The binder covers a patch of helices and neighbouring loops on a glutaredoxin domain-containing protein from flowering plants (Mesangiospermae). The helices offer largely nonpolar side chains, while the loops carry histidines and acidic residues.

The target sequence is: MKEKVRMELETTYEKMRRLASENPVVVFTIKDCCMGHVVKCLLFSLGVAPTIIELDDKESGTEMHAVLHDLAATGDAHHHHEPAVFVGGEFLGGVQTLMSSHINGSLVPLLKDAGALWL

The starting design, a 93-residue minibinder, is: SNSSSDESLYKNGEFSKKQLKLLLKLLKSWKGKKFDENFKELIKAIKEFIKEYKKVVKKHKKKGDKDAEEILELIDEIEEVLDEIEEKIDKQQ

Here is the predicted structure of the unmutated complex.
Amino acid sequence: MKEKVRMELETTYEKMRRLASENPVVVFTIKDCCMGHVVKCLLFSLGVAPTIIELDDKESGTEMHAVLHDLAATGDAHHHHEPAVFVGGEFLGGVQTLMSSHINGSLVPLLKDAGALWL
Amino acid sequence: SNSSSDESLYKNGEFSKKQLKLLLKLLKSWKGKKFDENFKELIKAIKEFIKEYKKVVKKHKKKGDKDAEEILELIDEIEEVLDEIEEKIDKQQ
């Protein structure tokens, strides 16, 4: 089996998981949307510089939005343009989940386990 | 040849209304919570972003965007809640 054939069969989901696994914190968002800005501000306030992947590319953006919609099991599932946060390669959620995790004290340990925080 | 920042920041009225309603709901949920030292910086950063966003929405209102007035009302509510949160943080000192 050649790698070229395997890459041609890679789903959008598998591509996104690979991108999300390449950095401790990865955020998929629309360029310059207000909720994306809130996510960036929260993470920066904790000392975390996330990797930002902007979905405004028409071809990949549409497919990636569809994948994110399928991942959002509850809460904000009816919104296609909300930012999606991955920590340690695992889908955490959108803005509401990120903030709830911060407020309940689970976010900082999760960031440390992913290597996004050193202390 | 539109400005890319105007188009990117304000894509359409329905999207902007939904995003601002989510932000307002989030901020209201914070009013009863304990704060940490990073919270004040977050509030300041959100306030600065909202001020910039307001300028963009006002430009779209001038161009006749029918959703802009309702969006400006949401922004006013967001600014009010942000001020209330900031005031509460200051009282805890």

All structures and outcomes here are computed predictions, not laboratory measurements. Each variant is built on, and compared with, the best design so far, called the reference.

The variant p.Leu42Arg + p.Phe49Leu comes out behind in the prediction. In the binder's second helix, Leu42 rested against target Cys41 and Leu42, and Phe49 against target Cys34 and His37. The variant cannot be placed reliably, so either the new charge or the lost ring could be responsible.

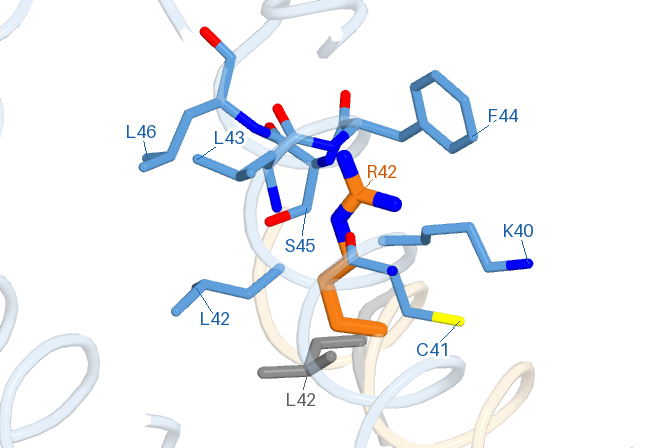
Binder p.Leu42Arg overlaid on the reference pose near target Cys41 and Leu42, with the old side chain gray, the new one orange and target residues blue. Throughout, dashed lines are the polar contacts of just the one model drawn; only those that persist from model to model count as bonds in the text.

With p.Phe15Leu + p.Phe49Asn, predicted affinity is lower. Binder Phe15, in the first helix, lay against target Cys33 and His81. No dependable binding arrangement emerges, plausibly because removing both rings costs too much nonpolar surface.

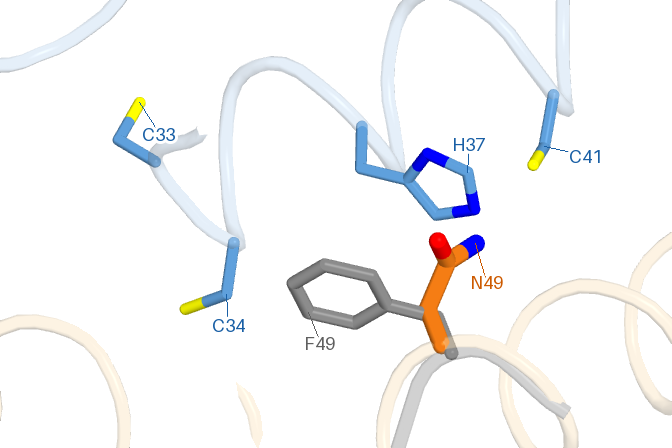
Binder p.Phe49Asn overlaid on the reference pose near target Cys34 and His37.

The pair p.Leu23Phe + p.Phe49Asn is predicted to diminish binding. Binder Leu23 touched target Met35, and the new placement is uncertain. Each variant so far removes binder Phe49, which suggests that its ring matters, although none isolates it.

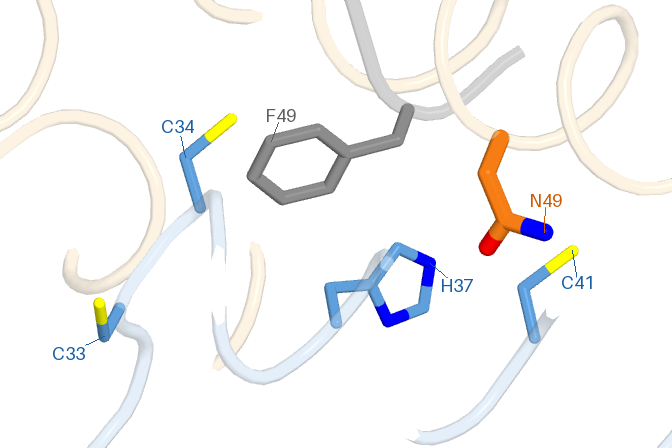
Binder p.Phe49Asn with target Cys34, His37 and Cys41.

Carrying p.Gln19Lys + p.Asn38Arg, the design is predicted to bind more weakly. Binder Gln19 sat against target Cys34, while Asn38 only grazed target Ser45 and Leu46. Both replacements are long and positive, but without a trustworthy pose the cause stays open.

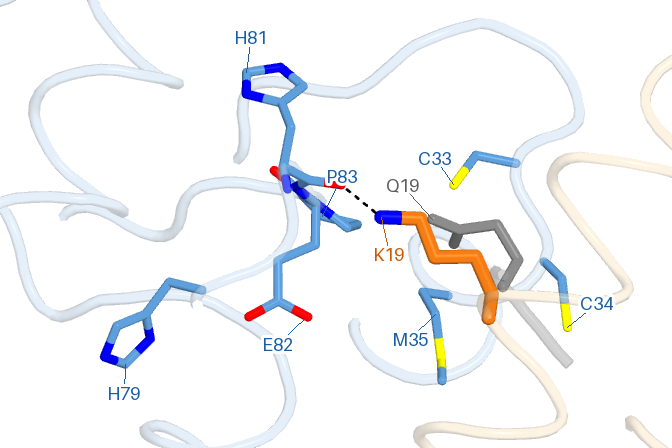
Binder p.Gln19Lys near target Cys34, Met35 and His81.

For p.Lys18Glu + p.Ala45Pro, predicted affinity is about the same. Binder Glu18 brushes target His80, and Pro45 adds target Leu42 and Ser45 to alanine's contact with Cys41. The binder shifts, with gains and losses elsewhere that may cancel. The starting design remains the reference.

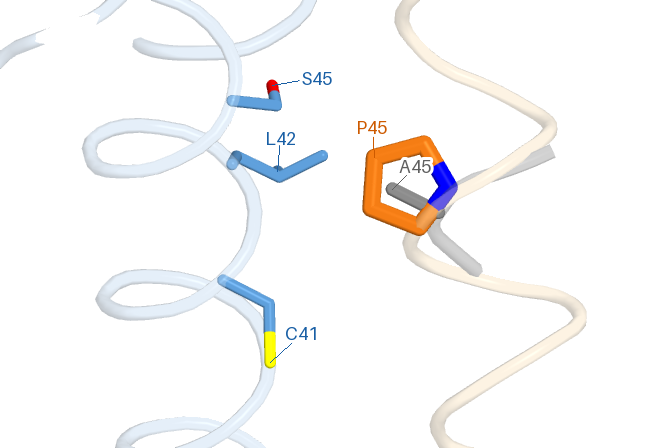
Binder p.Ala45Pro by target Cys41, Leu42 and Ser45, with the old binder overlaid on the new pose.

The variant p.Phe15Arg + p.Glu86Ile comes out far ahead in the prediction and becomes the reference. Where binder Phe15 met target Cys33 and His81, Arg15 lies along target Ile30 and Asp32, forming a salt bridge with the latter. The binder moves, and its Lys11 backbone also hydrogen-bonds to Asp32. Binder position 86, in the third helix, has no persistent contact before or after, so charge pairing at position 15 is the likelier explanation.

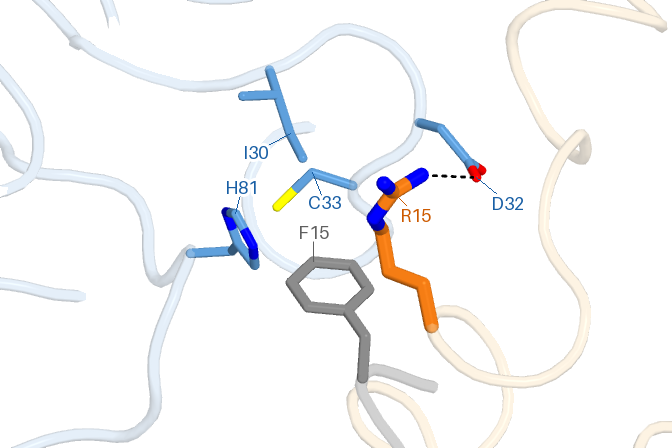
Binder p.Phe15Arg with target Ile30, Asp32, Cys33 and His81.

Adding p.Gln19Asp + p.Leu22Trp is predicted to boost binding, and both edits are kept. Binder Asp19 retains glutamine's contacts with target Cys34 and Met35 and adds a hydrogen bond to His80. Binder Trp22 keeps target Met35 and trades His79 for Val95 and Gln96, its broad ring reaching the helical surface. As the pose adjusts, binder Asn38 gains hydrogen bonds to target His102. Any of these changes could contribute.

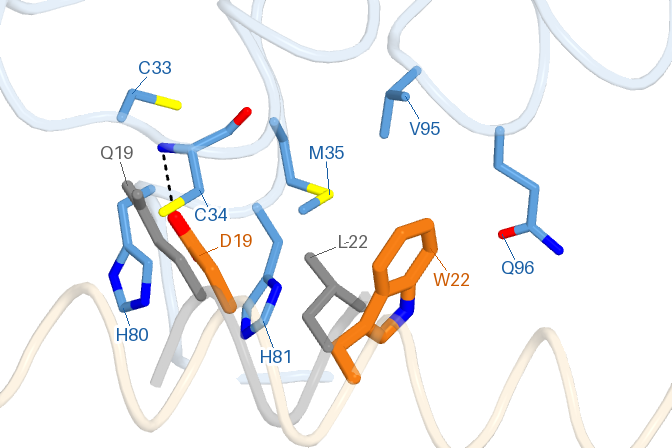
Binder p.Gln19Asp + p.Leu22Trp among target Cys34, Met35, His80, Val95 and Gln96.

With p.Arg15Glu + p.Lys33Asp, predicted affinity is much lower. In the reference, binder Arg15 touches target Ile30, Asp32 and His80 and hydrogen-bonds to the Asp32 backbone, while the binder's loop residue Lys33 touches target Ile103. The variant has no convincing placement. Repulsion between Glu15 and target Asp32 is plausible, but two charges are reversed at once.

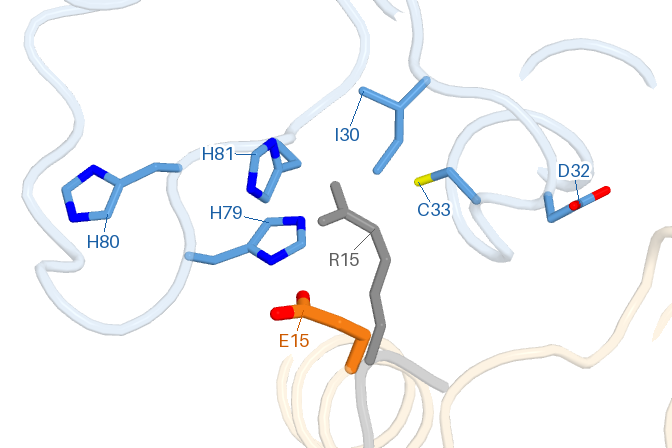
Binder p.Arg15Glu near target Ile30, Asp32 and His80.

The single edit p.Asn38Asp comes out far behind in the prediction. Binder Asn38 leaned on and hydrogen-bonded to target His102, whereas Asp38 makes no lasting contact, and nearby packing against target Leu42 and Ile103 is reduced. The side chains are similar in size, so the likely problem is exchanging a neutral amide, which can donate hydrogen bonds, for a charged carboxylate, which cannot.

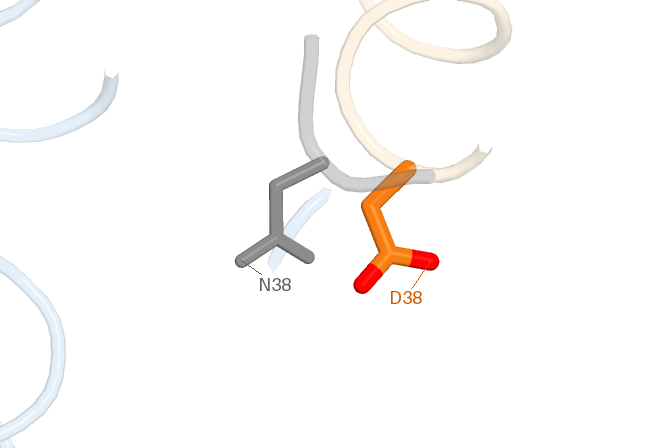
Binder p.Asn38Asp, with the old binder overlaid on the new pose.

The reversion p.Arg15Phe is predicted to bind much more weakly. Phenylalanine cannot supply arginine's side-chain hydrogen bond to the target Asp32 backbone, and the binder's position becomes uncertain. This isolates binder position 15: a ring sat there in the starting complex, but a positive hydrogen-bond donor appears to suit this loop better.

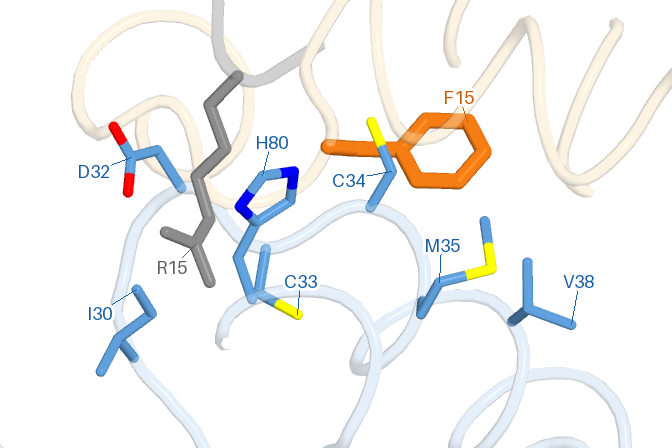
Binder p.Arg15Phe overlaid on the reference pose near target Ile30, Asp32 and His80.

For p.Ser16Asn, predicted affinity is higher, making this the new reference. Binder Ser16 only skimmed target Cys34. Asn16 settles against it and hydrogen-bonds to the backbones of target Asp32 and Cys34, while binder Ile46 gains contact with target Met99. The longer side chain may simply reach farther than serine can.

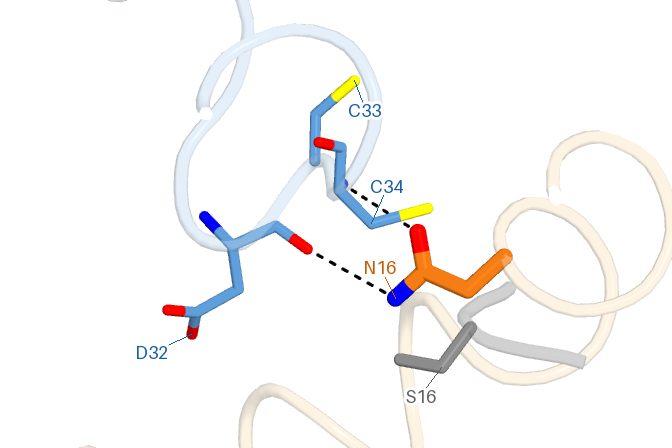
Binder p.Ser16Asn beside target Asp32, Cys33 and Cys34.

The edit p.Glu41Lys leaves predicted binding essentially unchanged and is not kept. Either side chain just grazes target Ser45, Leu46 and His102, so charge probably matters little at this edge.

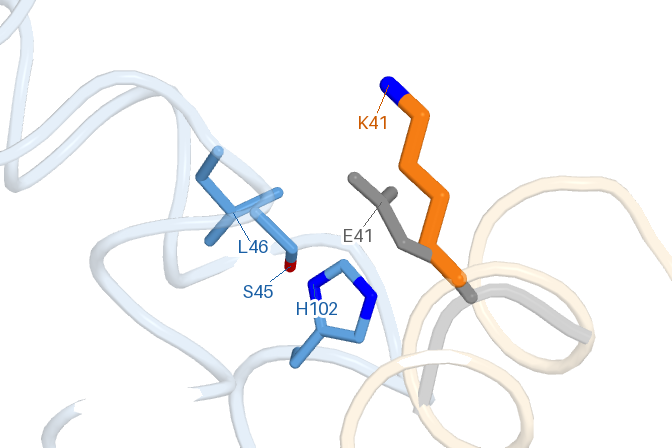
Binder p.Glu41Lys near target Ser45, Leu46 and His102.

The loop edits p.Asn12His + p.Lys34Pro come out level in the prediction, and the reference stands. Binder His12 makes firmer contact with target Asp32 than asparagine did and hydrogen-bonds to the target Lys31 backbone. Binder Asn16, however, loses its bond to Asp32, perhaps offsetting this. Binder position 34 has no stable contact either way.

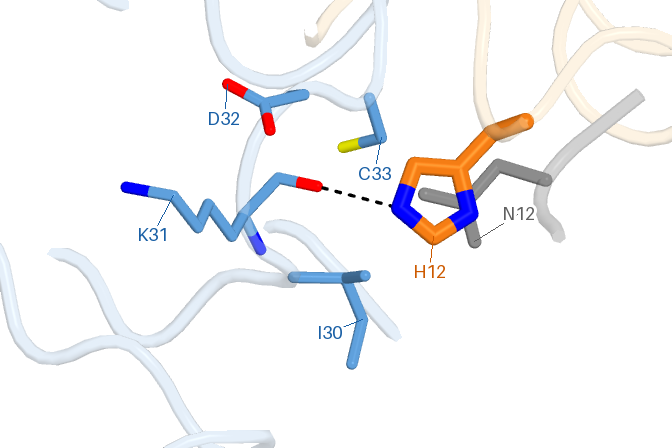
Binder p.Asn12His with target Ile30, Lys31 and Asp32.

With p.Trp30Ile + p.Leu42Thr, the design is predicted to bind more tightly, and both edits carry forward. Binder Ile30 touches target Ile103 as tryptophan did. Binder Thr42 keeps contact with target Leu42, gives up Met99 and Ile103, and hydrogen-bonds to target Ser45 and His102. Meanwhile, binder Phe35 and Phe39 pick up target Ile103 and Met99, respectively. A compact side chain with both a methyl and a hydroxyl may fit this mixed surface better than leucine or the earlier arginine, though neither edit is tested alone.

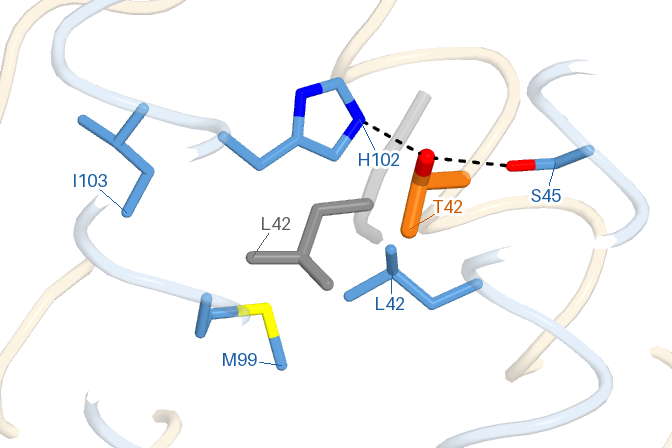
Binder p.Leu42Thr among target Leu42, Ser45, Met99, His102 and Ile103.

Predicted affinity hardly moves with p.Leu9Ile + p.Glu41Met, and neither edit is retained. Binder position 9 still rests on target Asp32, and position 41 still only brushes target Ser45.

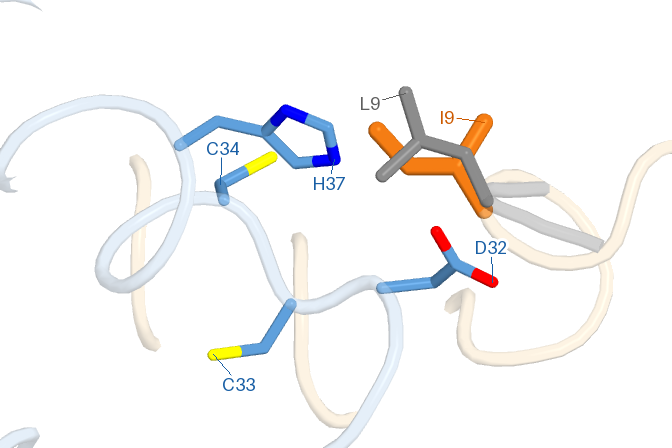
Binder p.Leu9Ile near target Asp32 and His37.

The variant p.Asn16Ala + p.Phe35Met is predicted to bind about as well as the reference, which stays in place. Binder Met35 preserves the contact with target Ile103, while Ala16 loses target Cys34. New contacts from binder Leu9 and Lys11 to target His37 and Asp32 may compensate, so asparagine's earlier benefit is not fully explained by its own contacts.

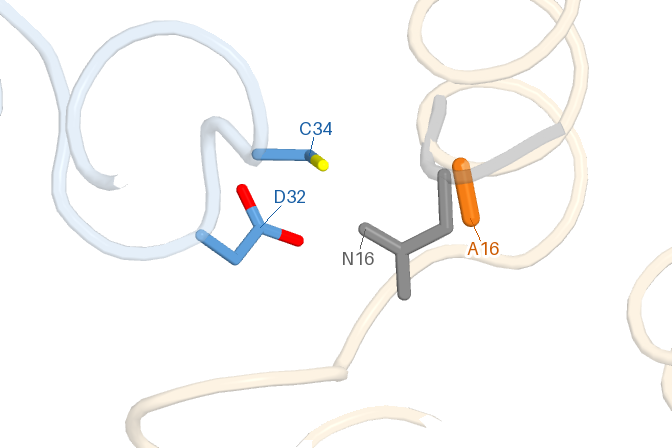
Binder p.Asn16Ala beside target Asp32 and Cys34.

The best design overall carries p.Phe15Arg + p.Ser16Asn + p.Gln19Asp + p.Leu22Trp + p.Trp30Ile + p.Leu42Thr + p.Glu86Ile. Its predicted affinity is much higher than the starting design's, and its interface is modelled with confidence.

Its sequence is: SNSSSDESLYKNGERNKKDLKWLLKLLKSIKGKKFDENFKETIKAIKEFIKEYKKVVKKHKKKGDKDAEEILELIDEIEEVLDEIIEKIDKQQ

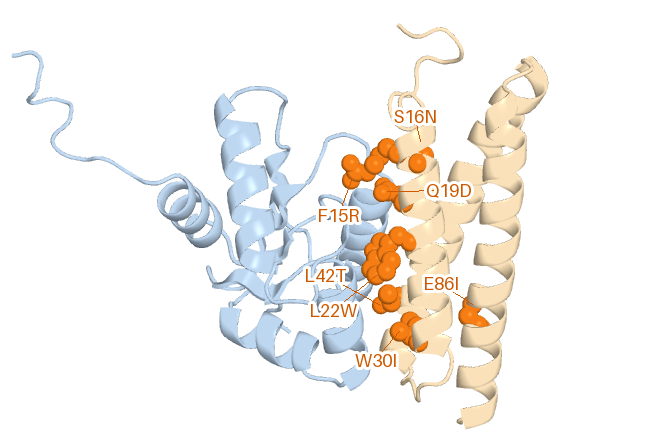
The whole final complex, with the target pale blue, the binder pale orange and side chains that differ from the start as orange spheres.

The predictions favor a nonpolar core with polar contacts around it. In the core, binder Phe49 spans target Cys34, His37, Val38 and Cys41. Binder Trp22, Leu23 and Leu26 cover target Met35, Val38, Gln96 and Met99, and binder Ile30, Phe35 and Phe39 gather around target Ile103.

Toward the target's loops, they favor arginine at binder position 15, although its partner varies: target Asp32 in earlier models, the His81 backbone in the final one. Binder Asp19 hydrogen-bonds to the backbones of target Cys34 and Met35, and Asn16 appears helpful but replaceable. Across the site, the favored design has a small hydroxyl-bearing side chain at binder position 42, facing target Ser45 and His102, while position 41 tolerates varied chemistry.

The predictions argue most clearly against phenylalanine at binder position 15 and aspartate at 38. Paired edits also caution against an acid at 15, arginine at 42 and loss of the aromatic ring at 49.